Mutations at the interface between a helical minibinder and profilin

The binder covers a surface of profilin, a small actin-binding protein, formed by its N-terminal helix, the loops at either end of that helix, and the neighbouring C-terminal helix. Aromatic and aliphatic side chains lie here beside polar groups and exposed backbone. All structures and binding effects described below are inferred by computation, not observed in experiments.

Profilin sequence: MSAWDPYLDNLIARSKDGAGNTHIDKACIIGMNDGGSLWITATHANAIQITQPEAKTIAQCFNSKKYDTFTMNGVRVGGLKYQFLREMDNTVFAKKKEHGAVTLQASKTAVIIAHCPEGKQQGTANKAVNDIVEYLVSVGV

Starting binder, 71 residues: MSSEERRYLRAQIRILLAQVRGVRRYIARFARQLRASGGRSARARQDLRYARITLKFFLDQIADLRERLRQ

The two are predicted to dock like this:
Amino acid sequence: MSAWDPYLDNLIARSKDGAGNTHIDKACIIGMNDGGSLWITATHANAIQITQPEAKTIAQCFNSKKYDTFTMNGVRVGGLKYQFLREMDNTVFAKKKEHGAVTLQASKTAVIIAHCPEGKQQGTANKAVNDIVEYLVSVGV
Amino acid sequence: MSSEERRYLRAQIRILLAQVRGVRRYIARFARQLRASGGRSARARQDLRYARITLKFFLDQIADLRERLRQ
Repeated sequence: MSAWDPYLDNLIARSKDGAGNTHIDKACIIGMNDGGSLWITATHANAIQITQPEAKTIAQCFNSKKYDTFTMNGVRVGGLKYQFLREMDNTVFAKKKEHGAVTLQASKTAVIIAHCPEGKQQGTANKAVNDIVEYLVSVGV
Repeated sequence: MSSEERRYLRAQIRILLAQVRGVRRYIARFARQLRASGGRSARARQDLRYARITLKFFLDQIADLRERLRQ
């Protein structure tokens, strides 16, 4: 049980629109400054099953602000290789045909990772992620 | 605001209220752990701090939605 688990639930709820579509189905939170430690409960129903090597690579890229690994090797999340699209304002966007998209956004100490299923709106998912990251930054996280 | 928009906002508030109840259970658990340690558990203190931050975030979202419903 983790104090961070409610953020997964909130993120998913914030991604729901007025038509009832939910644009994030799975997410996780990793520590940026601790080698990518998982901050949420791994068995949470909506947790991305991120591996430690994947989390470590992500944390290193965001901590150094060097994203060459993503360009060269893709963005690896949950055993899948997403094609890196771009980085902007501490946010990485990546996409994989038939699997959807992932958004990775860093606060001061954490990286939030969210999956937008194929056929859902990545823009809506991105807004939900940004809202939570901005709040975390505002309180020193 | 339409009746559908109002129904949507009310549904969001219900979801947030359930999340608030969950976070309050976390706070109670971490507070008990801190008391059991005589106030010495750094881990329980940090968990309690983060849970309280989370609670404030969710309560602020509820307040915003309730304000929108009044308009």

Two binder helices face the target. Helix 1 presents Y8, Q19, V23, Y26, R29 and F30 to profilin's N-terminal region, while helix 2 presents Y50, I53, T54, F57, F58 and Q61 across both target helices. Each mutant is made from, and compared with, the best design so far, called the parent.

1. The first mutant combines Y26D and I53V, and predicted binding is reduced. In the parent, Y26 lies against profilin's M1 and P6, while I53 touches target Y135 and V139 and hydrogen-bonds to Y135 through its backbone. The mutant cannot be placed reliably on the target. Both mutations remove nonpolar surface, so either could be responsible.

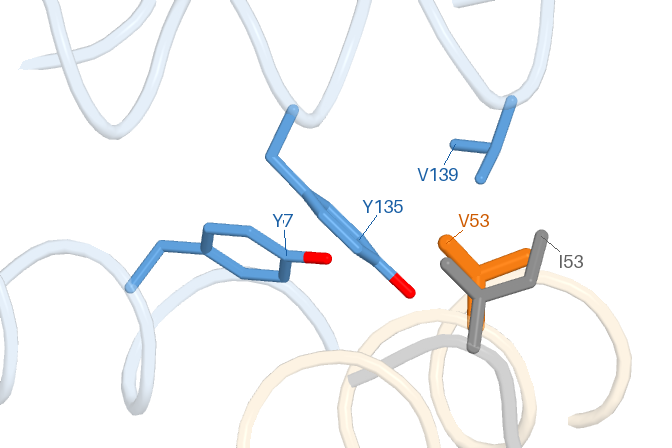
Binder mutation I53V, with the old side chain in gray, the new one in orange, and profilin's Y7, Y135 and V139 in blue. Each close-up shows one of several predicted models, with close polar atoms joined by dashes; the text goes by what most predictions agree on, which may be fewer bonds.

2. With F57Y and F58W together, computed binding goes down. The parent's F57 sits among target Y7, I132 and Y135, and its F58 covers target P6 and N10. No dependable complex emerges for the mutant. An added hydroxyl or a larger ring may be hard to accommodate here, but the two effects are not separated.

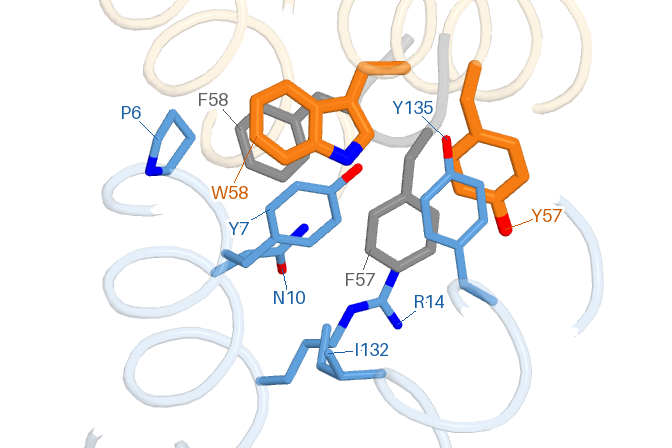
Binder mutations F57Y and F58W with profilin's P6, Y7, N10, R14, I132 and Y135.

3. Pairing Y26D with Q61I lowers predicted affinity. Binder Q61 hydrogen-bonds to target N10 and R14, which an isoleucine side chain cannot do, and aspartate puts a charge where Y26 meets the nonpolar M1 and P6 of profilin. Both are plausible costs, although the mutant's position on the target is uncertain.

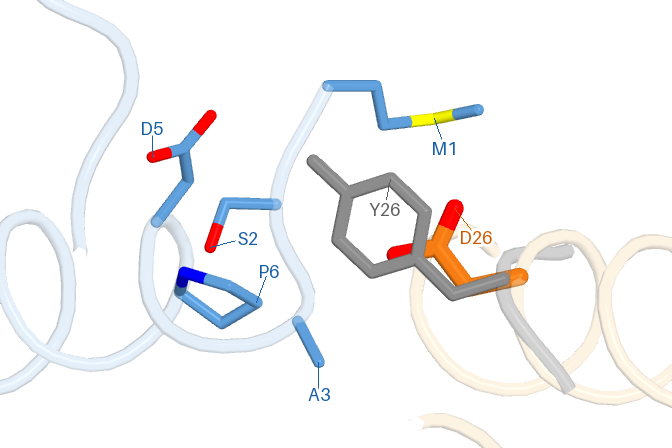
Binder mutation Y26D, overlaid on the parent's pose, with profilin's M1, S2, A3, D5 and P6.

4. The single mutation Y50L greatly improves predicted binding. Tyrosine at this helix 2 position contacts target W4, whereas leucine contacts both A3 and W4. Helix 1 gains as well: Q12 hydrogen-bonds to the backbone of target A13, Y26 reaches target A3, and F30 reaches target M1. A smaller aliphatic side chain probably lets the whole binder settle more closely. This mutant becomes the parent.

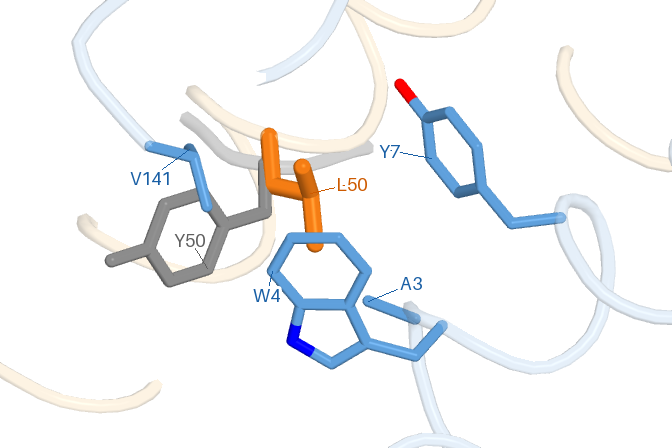
Binder mutation Y50L with profilin's A3, W4, Y7 and V141.

5. When Y26E and F57L are introduced, computed binding drops sharply. The parent's Y26 now covers target M1, A3 and P6, and its F57 bridges target Y7, I132 and Y135. The model finds no convincing arrangement for the mutant. Charge on a nonpolar patch, loss of the bridging ring, or both may account for this.

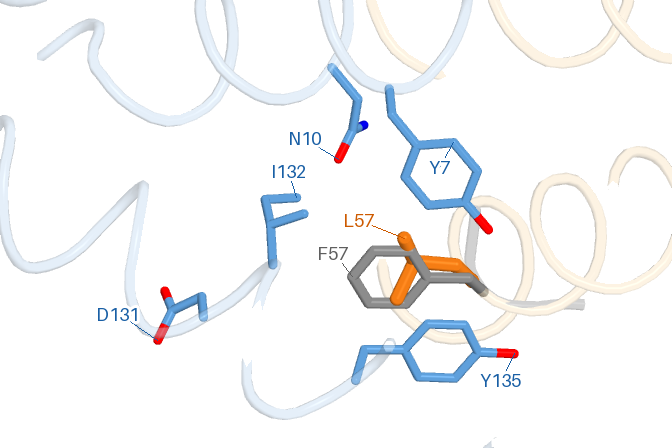
Binder mutation F57L, overlaid on the parent's pose, with profilin's Y7, N10, D131, I132 and Y135.

6. The T54Y mutant underperforms badly in silico. Threonine, in the middle of helix 2's binding face, both rests against target Y7 and hydrogen-bonds to it. Tyrosine also has a hydroxyl, but carries it much farther from the backbone. Crowding and loss of the bond are likely explanations, though the new contacts cannot be assigned.

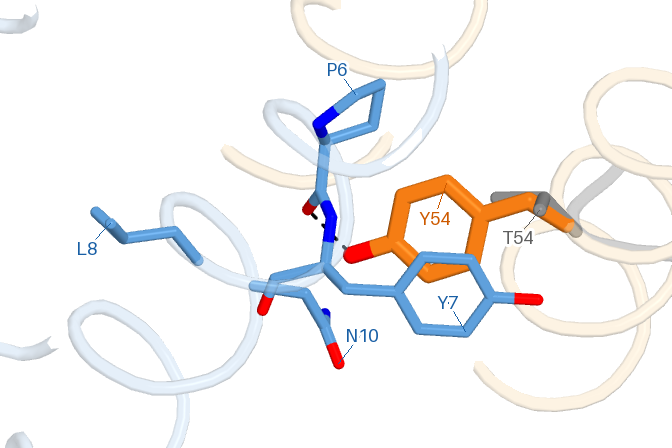
Binder mutation T54Y with profilin's P6, Y7, L8 and N10.

7. With Q61M alone, predicted affinity is much lower. The glutamine amide hydrogen-bonds to target N10 and R14, and the mutant lacks a well-defined bound position. Because methionine has a similar reach but no amide, the result suggests that this site needs polar partners and that filling the space is not enough.

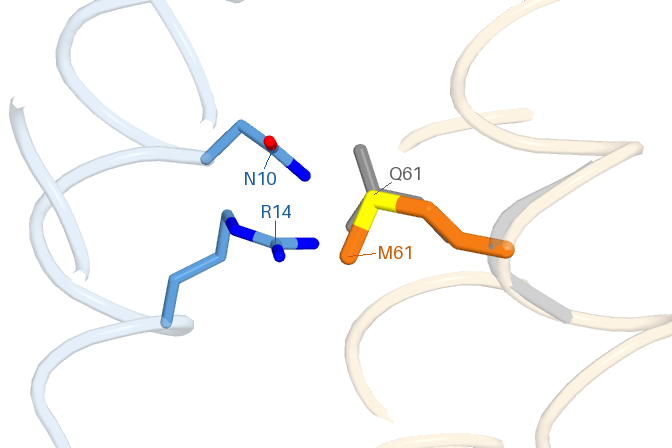
Binder mutation Q61M, overlaid on the parent's pose, with profilin's N10 and R14.

8. F30Y makes the design far less likely to bind, by the model. The parent's F30, on helix 1, lies against target M1 and A3. A hydroxyl might be costly to bury there, but the mutant has no trustworthy modelled interface, and the old contacts do not explain so large an effect.

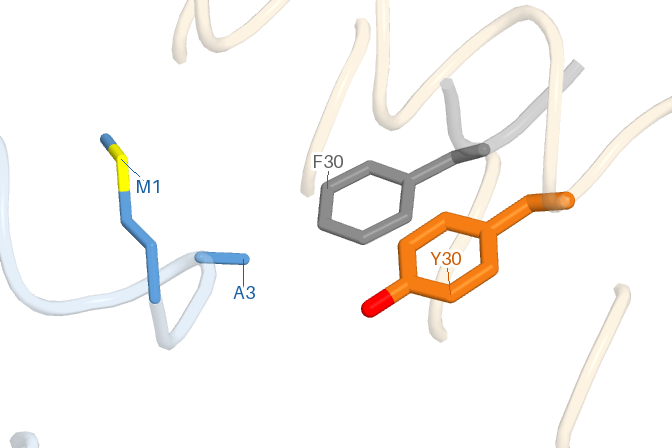
Binder mutation F30Y with profilin's M1 and A3.

9. For F58H, predicted binding is strongly reduced. Phenylalanine offers a broad nonpolar face to P6 and N10 on profilin's N-terminal helix, and such rings often pair well with proline. Histidine is smaller and more polar, so it presumably covers this surface less well. Where it would sit remains unresolved.

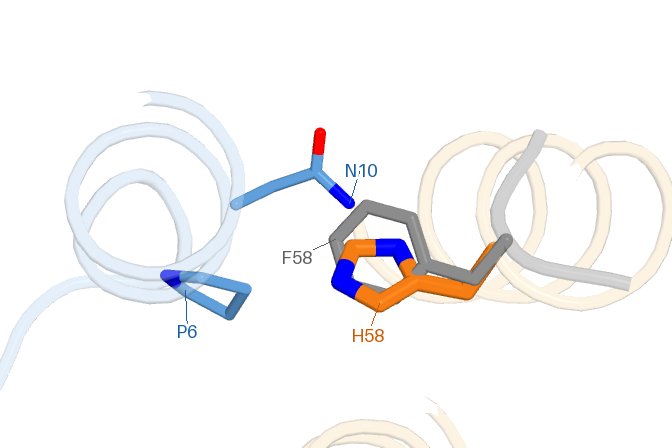
Binder mutation F58H with profilin's P6 and N10.

10. Q46R and L50V are made together on helix 2, and computed binding goes up. Valine keeps leucine's contacts with target A3 and W4, while neither glutamine nor arginine at binder position 46 touches profilin consistently. Elsewhere, F57 gains contact with target R14, and I53 stops packing against target Y135. The smaller valine may allow a subtle shift, but neither mutation can be credited alone. Both are carried forward in the new parent.

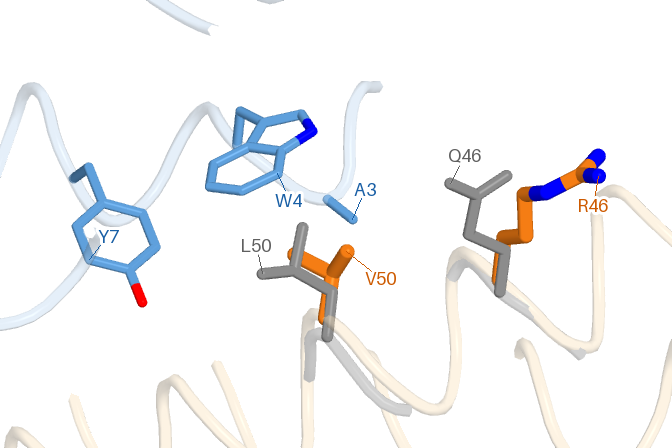
Binder mutations L50V and Q46R with profilin's A3, W4 and Y7.

11. The combination of Y8Q and Q61E gives much lower predicted affinity. Binder Y8 lies along the target loop of K16, D17 and G18 and hydrogen-bonds to the K16 backbone; glutamine retains only the G18 contact. E61 forms a salt bridge with target R14 but lacks glutamine's bond to N10. The binder also loses the Q12 bond to target A13, the packing of Q19 against target D9, and the F57 contact with target R14. New contacts from Y26 to target S2 and from I53 to target Y135 apparently do not compensate.

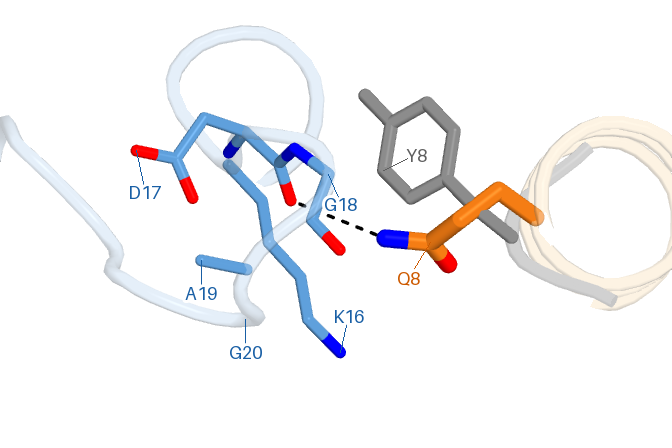
Binder mutation Y8Q with profilin's K16, D17, G18, A19 and G20.

12. A mutant carrying Y8W and T54I underperforms the parent by a wide margin in silico. Tryptophan is aromatic but lacks tyrosine's hydroxyl, the likely partner for the target K16 backbone. Isoleucine is branched like threonine, but its side chain cannot hydrogen-bond to target Y7. Either loss could matter, and the modelled complex is too uncertain to distinguish them.

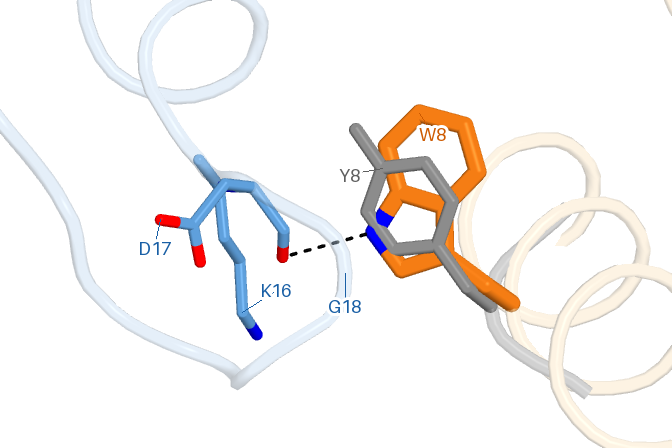
Binder mutation Y8W with profilin's K16, D17 and G18.

13. With D47I and K56E, both on helix 2, computed binding falls steeply. In the parent, D47 contacts target A3 and K56 only grazes target Y135. The mutant finds no settled position. These modest contacts do not explain the result, although altered charge or helix stability could contribute.

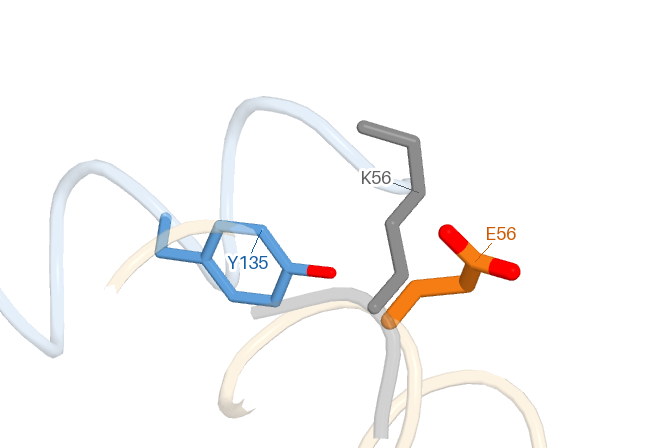
Binder mutation K56E with profilin's Y135.

14. F58S leaves the design much less likely to bind, by the model. Serine is probably too short and polar to replace the ring over target P6 and N10, and no reliable interface is obtained. Together with F58H, this points to a need for substantial nonpolar surface at binder position 58.

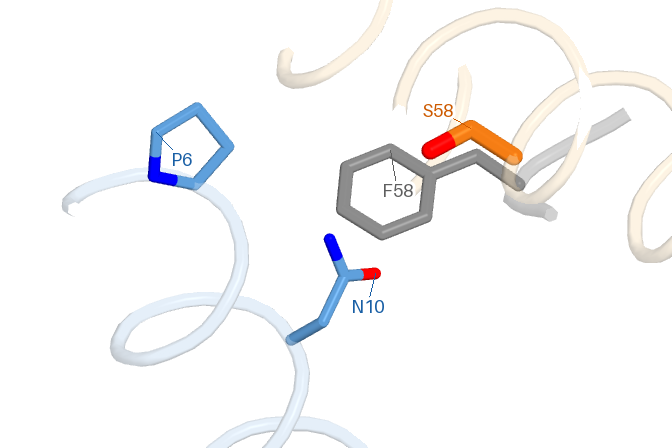
Binder mutation F58S with profilin's P6 and N10.

15. Predicted binding for Y8K is greatly reduced. Lysine could in principle pair with target D17, but the model offers no credible complex to support that pairing. A flexible, charged chain seems a poor substitute for a ring that lies along profilin's K16 to G18 loop and bonds to its backbone.

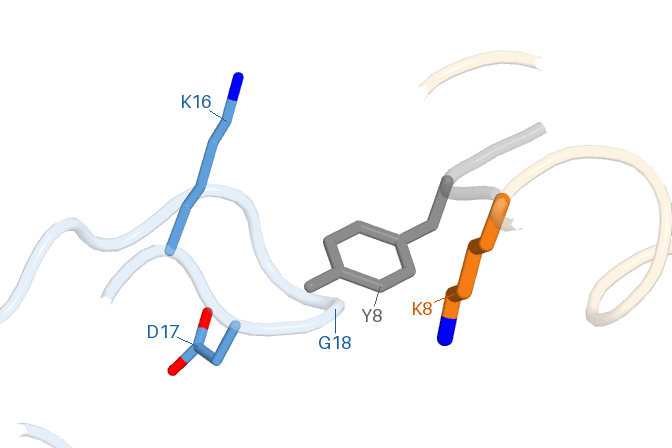
Binder mutation Y8K with profilin's K16, D17 and G18.

16. Y26M leaves predicted binding essentially unchanged. Methionine touches target M1, A3 and P6 just as tyrosine does, and binder I53 again rests against target Y135. This patch therefore appears to need nonpolar coverage more than a ring or a hydroxyl. With no clear gain, the parent keeps Y26.

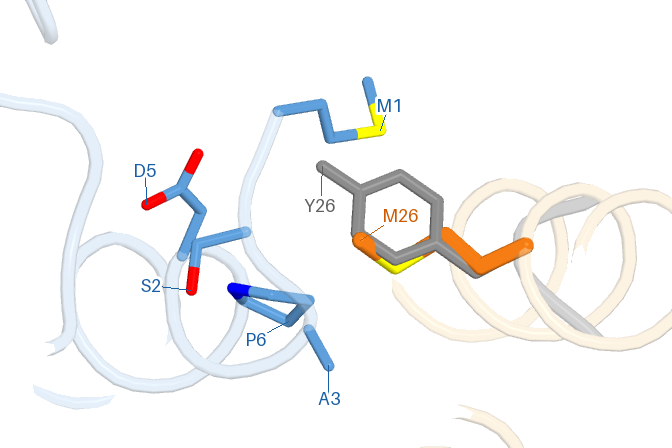
Binder mutation Y26M with profilin's M1, S2, A3, D5 and P6.

17. The helix 1 mutation Q12E sends computed binding sharply down. Glutamine hydrogen-bonds to the backbone of target A13, most likely by donating to its carbonyl oxygen. Glutamate has nearly the same shape but cannot donate when charged, and it would bring negative charge near that oxygen. This may be why the mutant has no clear docking position.

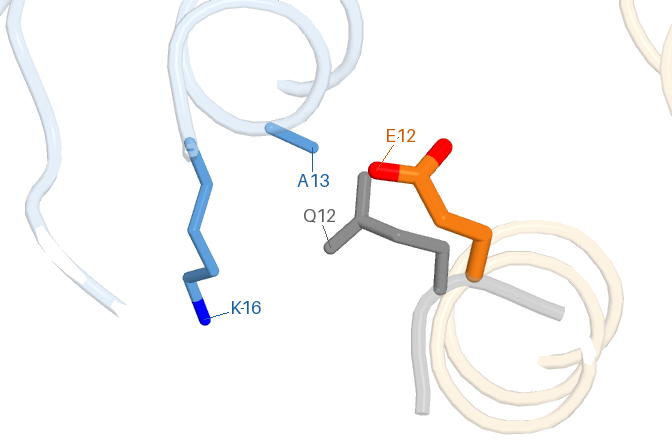
Binder mutation Q12E with profilin's A13 and K16.

18. With Y8A, predicted affinity is far lower. A methyl group can supply neither tyrosine's coverage of target K16, D17 and G18 nor its hydrogen bond, and the mutant's placement is unreliable. Since alanine adds no charge or bulk, the result suggests that tyrosine's own interactions are important.

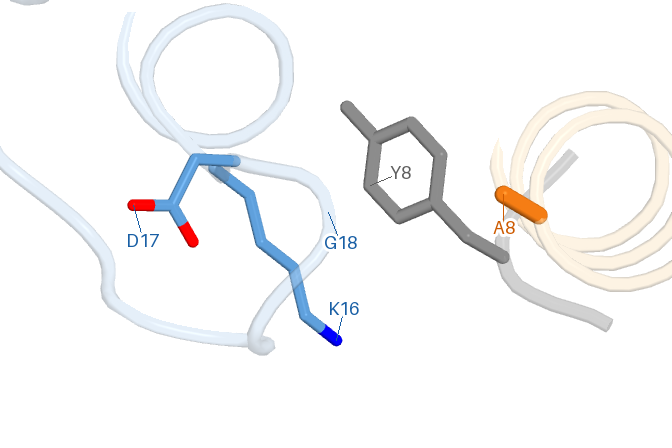
Binder mutation Y8A with profilin's K16, D17 and G18.

19. Combining Y26R with F57L strongly reduces predicted binding. Arginine brings charge to the position facing target M1, A3 and P6, while leucine replaces the ring that contacts target Y7, R14, I132 and Y135. The resulting interface is undetermined. This mutant shares F57L with mutant 5, so that mutation could explain both outcomes, but so could charge of either sign at binder position 26.

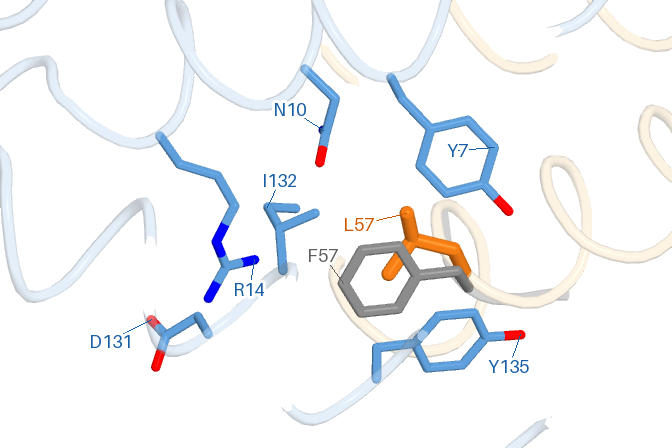
Binder mutation F57L with profilin's Y7, N10, R14, D131, I132 and Y135.

The best design in the series is mutant 10. It differs from the start by Q46R and Y50V, its predicted binding is far better, and its interface is modelled with confidence.

Final binder sequence: MSSEERRYLRAQIRILLAQVRGVRRYIARFARQLRASGGRSARARRDLRVARITLKFFLDQIADLRERLRQ

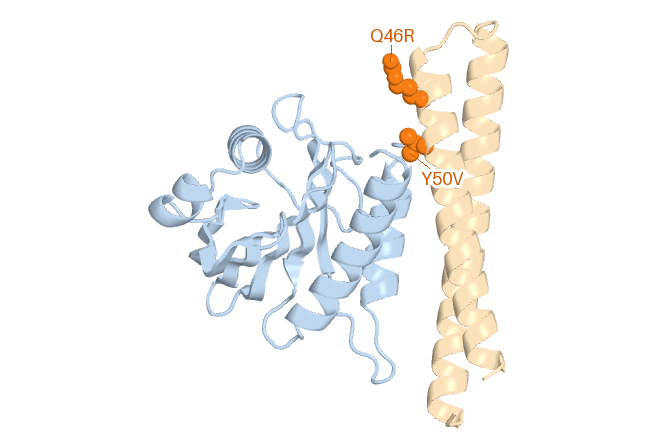
The final complex, with profilin in pale blue, the binder in pale orange, and the Q46R and Y50V side chains as orange spheres.

On binder helix 2, the predictions favor a compact aliphatic residue, leucine or valine, at position 50 against target A3 and W4; replacing tyrosine there gives the clearest gain. They also favor a small hydrogen-bonding T54 beside target Y7, F57 between the two target helices, F58 over target P6 and N10, and the Q61 amide bonded to target N10 and R14. The evidence for F57, like that for R46, D47, I53 and K56, comes only from paired mutations.

On helix 1, they favor Y8 along the target's K16 to G18 loop, neutral Q12 at the backbone of target A13, and F30 near target A3. Tyrosine and methionine serve about equally at position 26 over target M1, A3 and P6. Binder Q19 bonds to target D9 and N10, and V23 contacts target P6, but neither is varied.

The predictions argue against tyrosine at binder positions 30, 50 and 54, smaller polar residues at 58, replacement of the hydrogen-bonding side chains at 8, 12 and 61 and, less certainly, charge at 26. As modelled, this face of profilin prefers closely fitted nonpolar side chains around its N-terminus and neutral hydrogen-bonding partners along its first helix and the loop beyond.